# Shaping a minibinder against an Aha1-like domain

The target is an Activator of Hsp90 ATPase homologue 1/2-like C-terminal domain-containing protein. Its binding site combines helices, strands and loops, with exposed aromatic side chains among polar and charged ones.

Here is the target sequence: MTETARTSLPIAARRDAIWHALTDPDTIARYMYGARVTTDWQAGSPITYRGEWEGKPYEDKGTILEIVPGERLVTSYYSPLSGKPDVPESYQTVSYLLADDGDRTLVTITQDGCADRAESDRMSANWASTLESLRSVVEQS

And here is the 65-residue starting binder: LLELLKAFEGFSKEEIEKRYRAEYEKKLAEIREAGTENTTRDAWELFQSYKANMAALLNKAEAQQ

A model of the two together, with the target as the first chain:
């Protein structure tokens, strides 16, 4: 059975500012360690993330499963670097959810398809770091 | 994450990159030297953690200047 990674962080910004940061490639690169995203932001469209590891390019990819501006972004996700084959069972689902939290916005990220609790805990910790980066970028602007 | 942010509090972005990259490279070398059947998975997971944490450290340092 699979496990789901889940992390939330309240950010002192309005939904539209956070939504911009989730969908603007230059801003994404700031909190995603230089990852370059390419997509047209339409449901059903591909989304790719390109970067470098040890001087060699990598490309993670998926499909936008659902996109509701200011509310949620849901994608599938696969990394060739995982060592898994490019087949449907190797793909995970990543979601980004925005909810009002008083004067702030609660940002929740989930990632399903983790093999066990240890993996989901490690992925949750990674997403917590990413959310802190997102907060730093957004709250500085 | 909080322990990591505290460990690098006050460091410049250049110092953070240098020190945390060195820490990552040491851990990666250990994974490869062990050479287990899980080497590919472990290296990939370490890289995912490195990317997330380095971004957090660098953005925190920028916010504090």
């Amino acid at each position: 059975m699979t496990e789901t990674a889940r992390t939330s962080l309240p950010i002192a910004a309005r939904r539209d500012a956070i939504w911009h940061a989730l969908t603007d490639p230059d801003t994404i690169a700031r909190y995603m360690y230089g990852a370059r995203v390419t997509t047209d932001w339409q449901a059903g469209s591909p989304i790719t993330y390109r970067g470098e590891w040890e001087g060699k390019p990598y490309e993670d990819k998926g499909t936008i499963l659902e996109i509701v501006p200011g509310e949620r972004l849901v994608t599938s996700y696969y990394s060739p670097l995982s060592g898994k084959p490019d087949v449907p069972e190797s793909y995970q689902t990543v979601s980004y959810l925005l909810a009002d939290d008083g004067d702030r916005t609660l940002v929740t990220i989930t990632q399903d398809g983790c093999a066990d609790r240890a993996e989901s805990d490690r992925m949750s910790a990674n997403w917590a770091s990413t959310l802190e980066s997102l907060r730093s970028v957004v709250e500085q602007s | 994450l909080l322990e990591l942010l505290k460990a690098f509090e006050g460091f410049s972005k250049e110092e953070i990159e240098k020190r945390y990259r060195a820490e990552y490279e040491k851990k990666l070398a250990e994974i490869r030297e062990a050479g287990t059947e899980n080497t590919t998975r472990d290296a990939w997971e370490l890289f995912q953690s490195y990317k997330a944490n380095m971004a957090a450290l660098l953005n925190k340092a920028e916010a504090q200047q």

The structures and binding effects we will see all come from computation, and none is measured. Each variant is compared with the baseline, the best design up to that point. The binder meets the target mainly through its third helix, with help from its second.

## Around the target's Trp53, and the binder's flanks

We begin with A43R and E62A together. Binder Ala43 rests against target Trp53, while binder Glu62 has no lasting contact. The variant is a poorer predicted binder. Arg43 keeps the tryptophan contact and adds a salt bridge to target Glu54, and Ala62 grazes target Gln140. The contacts don't explain the decline, and neither swap can be singled out.

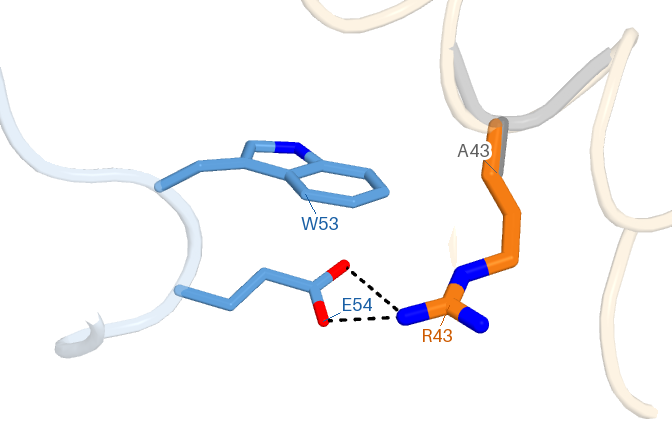
A43R beside target Trp53 and Glu54, with the old side chain in gray, the new one in orange and target residues in blue. Here and below, any dashes link polar atoms that lie close in one sampled model; the discussion ignores those that don't recur across predictions.

F8Y adds a hydroxyl to Phe8, which sits in the binder's first helix, clear of the target. Predicted affinity is essentially unchanged. Tyr8 also stays out of the interface, which probably explains the indifference.

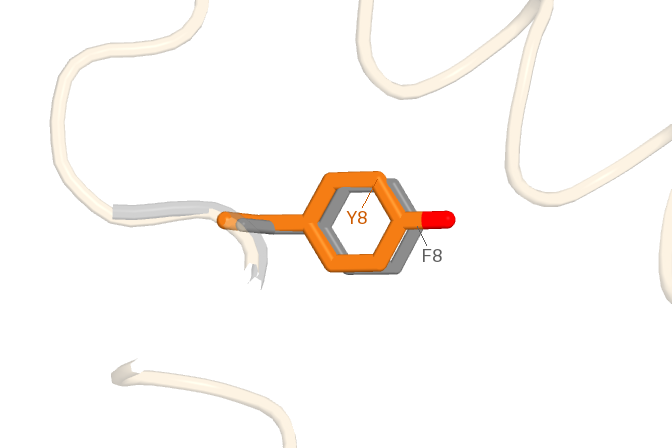
F8Y, with no target residue near enough to draw.

Now take E45D with L58F. Binder Glu45 forms a salt bridge with target Arg122 but lies near the like-charged target Glu119, and binder Leu58 just brushes target Tyr33. Predicted affinity is lower. The shorter Asp45 keeps the bridge and escapes the like charge, while Phe58 still only brushes Tyr33. Tidier charges are evidently not enough to carry this pair.

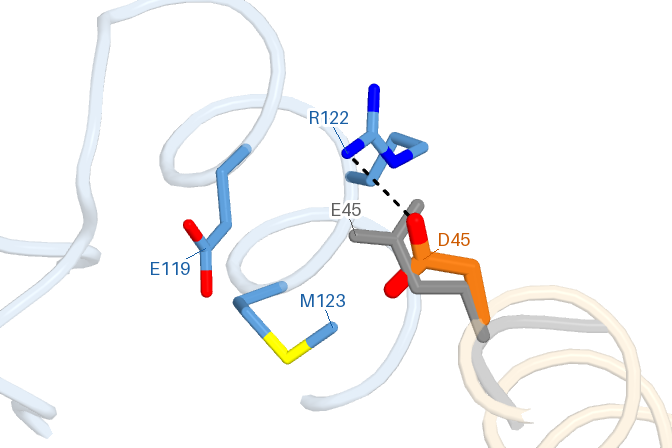
E45D with target Glu119, Arg122 and Met123.

The next variant combines R32N and F47L. Binder Arg32 pairs with target Glu54, and binder Phe47 nestles against target Trp53, Tyr58 and Leu81. The result is a poorer predicted binder. Asn32 loses the salt bridge, Leu47 reaches only Trp53, and binder Tyr50 shifts from target Tyr33 to Trp53. Either swap could be responsible.

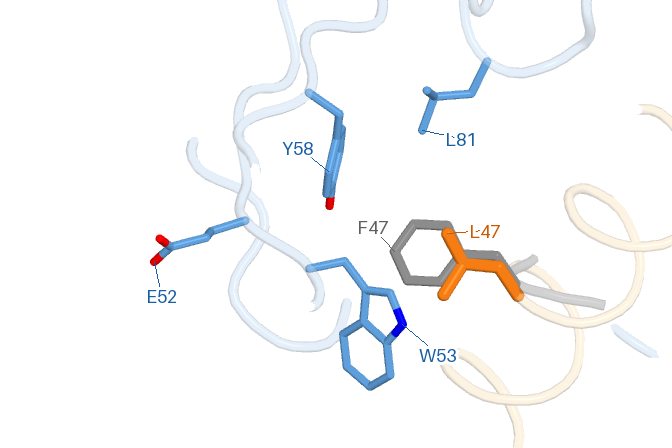
F47L among target Glu52, Trp53, Tyr58 and Leu81.

F47S changes that same phenylalanine alone, trading its ring for a small polar group. Predicted affinity falls. Ser47 touches only target Trp53, binder Tyr50 again leaves target Tyr33, and binder Lys51 loses its hydrogen bond to target Tyr58. A large hydrophobic ring seems necessary to span this patch.

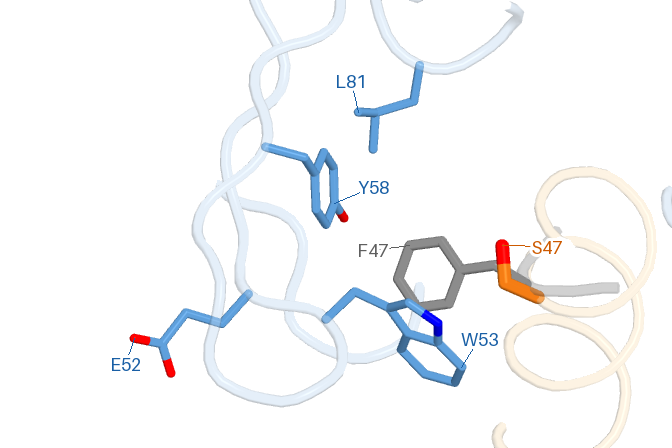
F47S among target Glu52, Trp53, Tyr58 and Leu81.

## Along the target's helices and Tyr33

Binder Asn59 hydrogen-bonds to the backbone of target Arg30, and N59Q lengthens it by one methylene. This makes a poorer predicted binder. Yet Gln59 keeps the bond and adds contact with target Ser133 and Val137. Perhaps the longer chain fits awkwardly, but the contacts themselves reveal no fault.

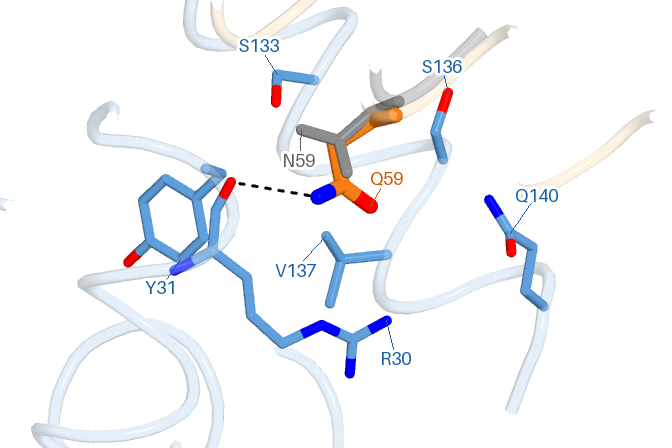
N59Q with target Arg30, Tyr31, Ser133, Val137 and their neighbors.

E45V removes the binder's negative charge between target Arg122 and Glu119. Predicted affinity holds about level. Val45 leans against Arg122, and binder Arg41 picks up salt bridges to target Asp116 and Glu119. Those gains, and relief from repulsion, may offset the lost bridge.

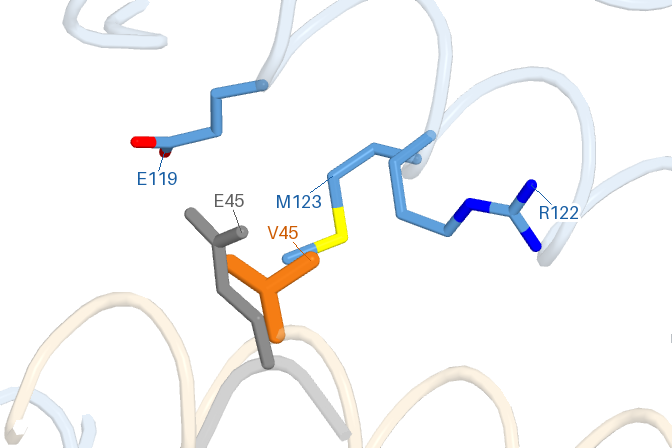
E45V with target Glu119, Arg122 and Met123.

Now L58F comes alone, at the binder leucine that skims target Tyr33. The variant is a poorer predicted binder. Phe58 gets no closer a grip on the tyrosine, so its bulk apparently buys nothing. This swap could account for the earlier decline alongside E45D, leaving the aspartate's own effect uncertain.

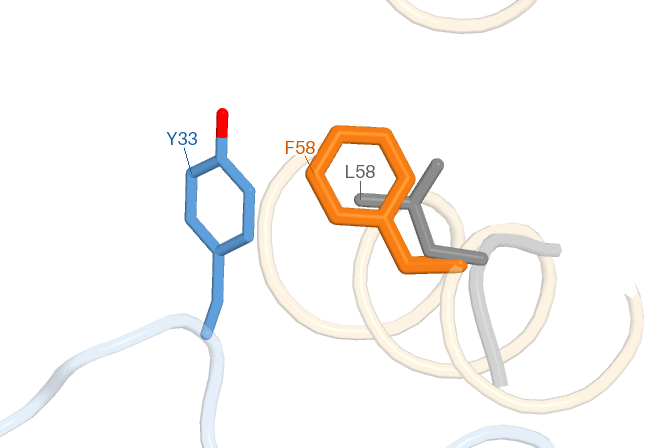
L58F beside target Tyr33.

R32E and N53S alter two polar links: binder Arg32's salt bridge to target Glu54, and binder Asn53's hydrogen bond to target Ser129. There is no appreciable change in predicted affinity. Both links disappear, as do binder Tyr50's hold on target Tyr33 and binder Lys51's hydrogen bond. Binder Arg21, however, now reaches Glu54 and Tyr33, suggesting that this polar network can rearrange to compensate.

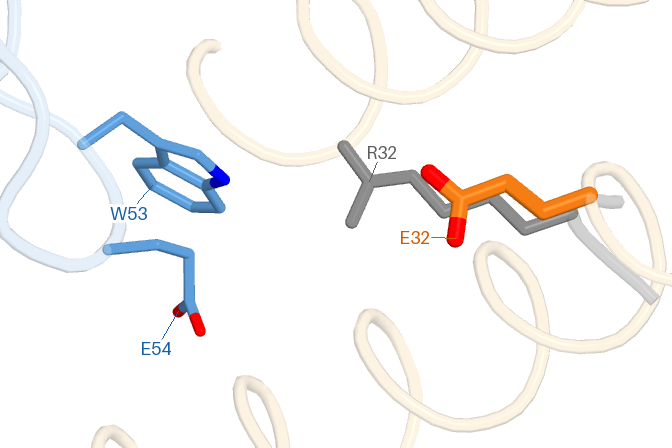
R32E near target Trp53 and Glu54.

Consider A43P with N59S. Binder Ala43 lies against target Trp53, and binder Asn59 bonds to the backbone of target Arg30. Predicted affinity is far lower. The complex cannot be modelled reliably, so we have no new contacts to read. Proline may disrupt the helix and serine may be too short to reach, but we cannot separate the two.

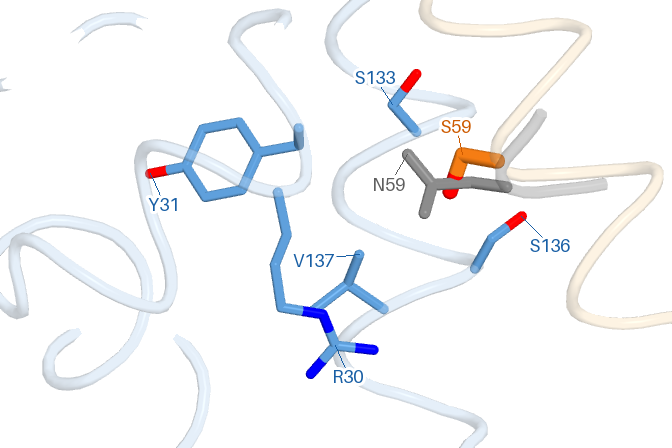
N59S, with the variant overlaid on the earlier design's pose, near target Arg30, Tyr31, Ser133, Ser136 and Val137.

## The patch at the target's Ser79, Leu81 and Ser82

Binder Trp44 covers target Ser79, Leu81 and Ser82 and hydrogen-bonds to Ser79. W44Y gives it a smaller aromatic side chain. This variant is a better predicted binder and becomes the baseline. Tyr44 covers the same residues without the hydrogen bond. A single ring may simply sit more comfortably here, though the contacts show no obvious gain.

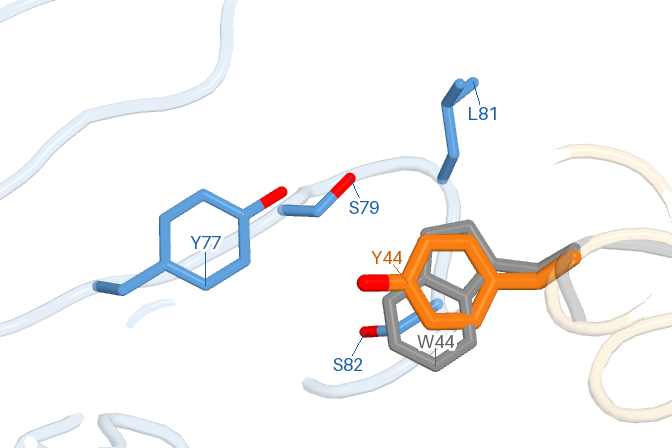
W44Y against target Tyr77, Ser79, Leu81 and Ser82.

Y44R then replaces the tyrosine on that patch with a flexible, charged chain. Predicted affinity drops sharply. Arg44 still touches target Leu81 and Ser82, even bonding to the backbone of Ser82, but leaves Ser79. The likely lesson is that this surface prefers a flat, neutral ring.

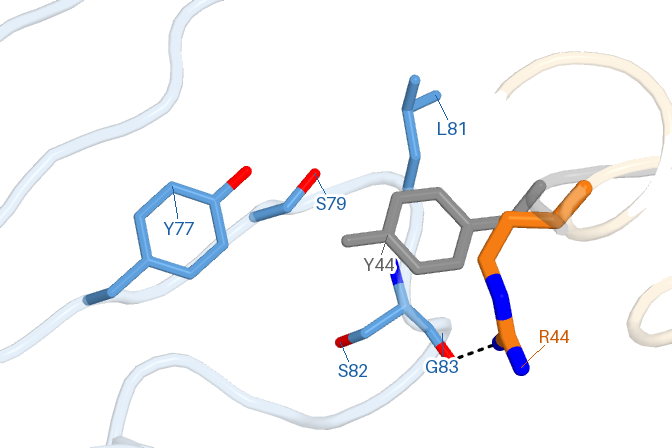
Y44R with target Tyr77, Ser79, Leu81, Ser82 and Gly83.

## The face from the target's Glu119 to Ser133

A52M and A56K enlarge two binder alanines. Ala52 touches target Asn126, while Ala56 touches target Ser129 and makes a backbone hydrogen bond with target Ser133. Together they give a poorer predicted binder. Met52 extends to target Trp127 and Lys56 to target Glu132, but binder Leu1 loses Glu132. One or both may be too large where the helices approach closely.

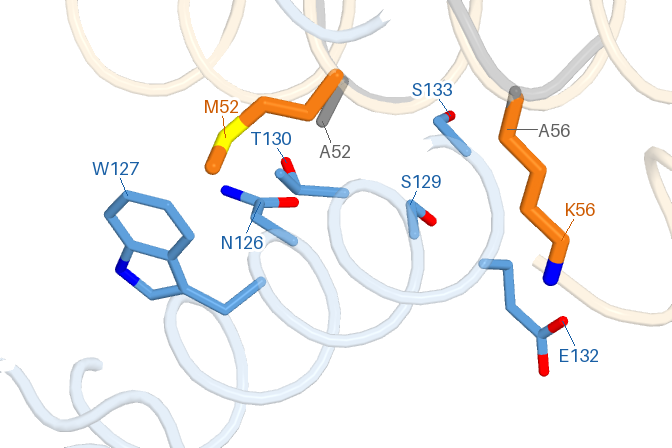
A52M and A56K along target Asn126, Trp127, Ser129, Glu132 and Ser133.

Y44F with E45M removes the hydroxyl from the binder ring over target Ser79, Leu81 and Ser82, and the charge that pairs with target Arg122. Predicted affinity stays much the same, so we keep Tyr44 and Glu45. Phe44 covers the same patch, and Met45 lies along target Glu119, Arg122 and Met123. Unless the swaps cancel, neither hydroxyl nor charge is essential.

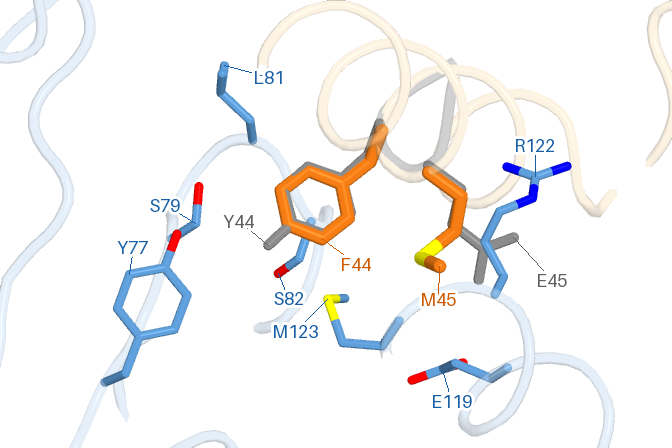
Y44F and E45M with target Ser79, Leu81, Ser82, Glu119, Arg122 and Met123.

L4I and S49A act at the margins. Binder Leu4, in the first helix, has no persistent target contact, and binder Ser49 only grazes target Asn126. Predicted affinity is higher, and both swaps join the baseline. Ile4 lightly touches target Ser129, while Ala49 still grazes Asn126. Alanine favors helices and might steady the binder, but the contacts explain little and the credit cannot be divided.

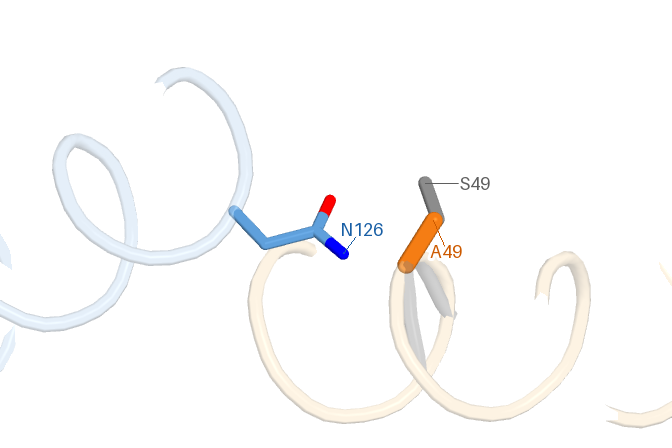
S49A beside target Asn126.

## Around the target's Tyr33 and Tyr58

Binder Lys51 lies against target Tyr33 and hydrogen-bonds to target Tyr58. K51I makes it branched and hydrophobic. We get a poorer predicted binder. Ile51 keeps the Tyr33 contact but loses the bond. Lysine may suit this spot because it offers both a slender hydrocarbon chain and a charged tip, with target Asp60 nearby.

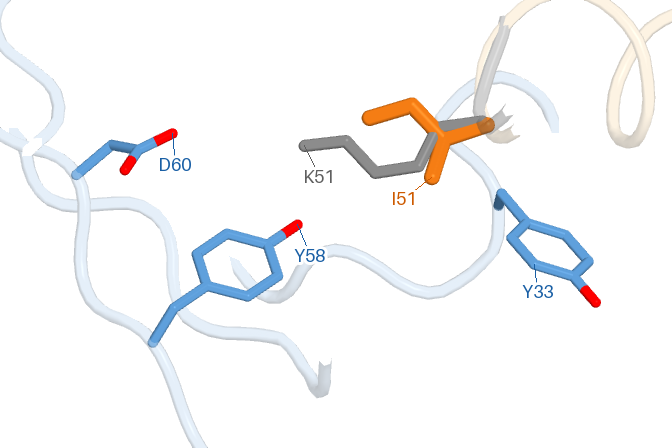
K51I with target Tyr33, Tyr58 and Asp60.

K51W puts a large aromatic at the same binder position, between the two target tyrosines. Predicted affinity is much lower. Trp51 contacts target Met32, Tyr33 and Trp53 and even retains a hydrogen bond to Tyr58, so that bond is not sufficient. Elsewhere, binder Arg32 loses its salt bridge and binder Tyr50 its hydrogen bond. The bulky ring probably displaces its neighbors.

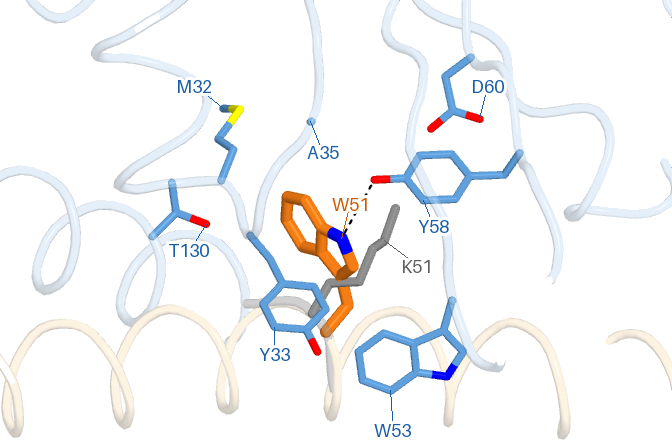
K51W among target Met32, Tyr33, Trp53, Tyr58 and Asp60.

Y24F and F47Y move a hydroxyl from one binder ring to another. Tyr24 touches and hydrogen-bonds to target Trp53, and Phe47 spans target Trp53, Tyr58 and Leu81. The pair yields a poorer predicted binder. Phe24 keeps the contact but loses the bond, while Tyr47 keeps its partners and bonds to the backbone of target Glu52. The cost could lie in the lost bond or in burying a polar group.

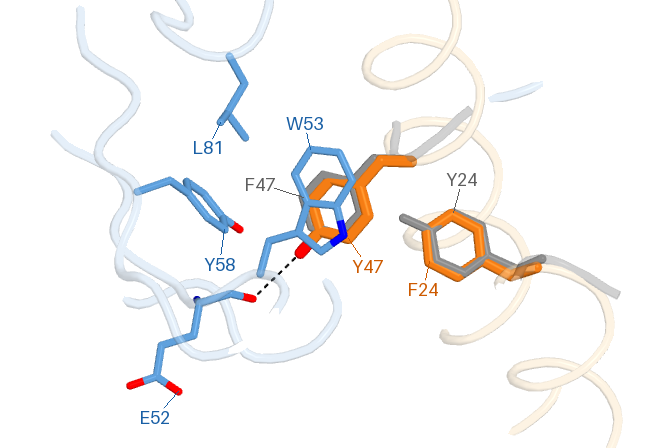
F47Y and Y24F with target Glu52, Trp53, Tyr58 and Leu81.

## What this target wants

The best design carries L4I, W44Y and S49A. It is a far better predicted binder than the start, and its interface is modelled with confidence.

Its sequence is: LLEILKAFEGFSKEEIEKRYRAEYEKKLAEIREAGTENTTRDAYELFQAYKANMAALLNKAEAQQ

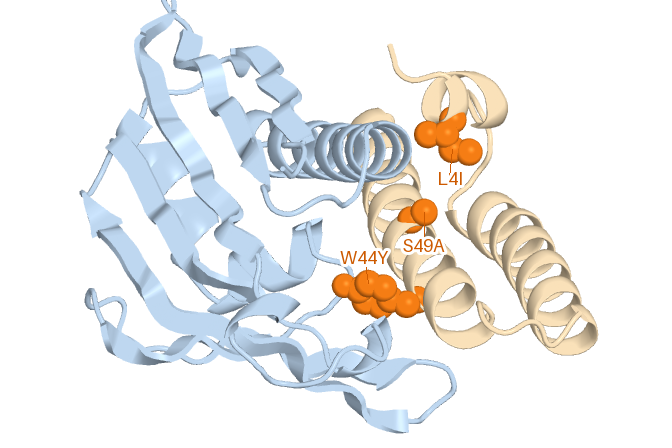
The final complex, with the target in pale blue, the binder in pale orange and side chains that differ from the start as orange spheres.

The predictions favor an interface carried by the binder's third helix. Position 44 wants a single aromatic ring over target Ser79, Leu81 and Ser82, with tyrosine the best supported. Position 47 suits phenylalanine, spanning target Trp53, Tyr58 and Leu81. Position 51 prefers lysine between target Tyr33 and Tyr58, and position 59 prefers asparagine against the backbone of target Arg30.

Evidence from paired swaps is less certain, but it supports keeping binder Tyr24 and the small alanines at 43, 52 and 56, and adopting Ile4 and Ala49 together. Binder position 45 tolerates a hydrophobic side chain, and the salt bridge from position 32 appears replaceable.

The predictions argue against arginine at binder position 44, a small residue at 47, isoleucine or tryptophan at 51, phenylalanine at 58, and proline at 43 combined with serine at 59. Added contacts repeatedly accompany lower predicted affinity here, so favor side chains that fit over those that merely reach farther.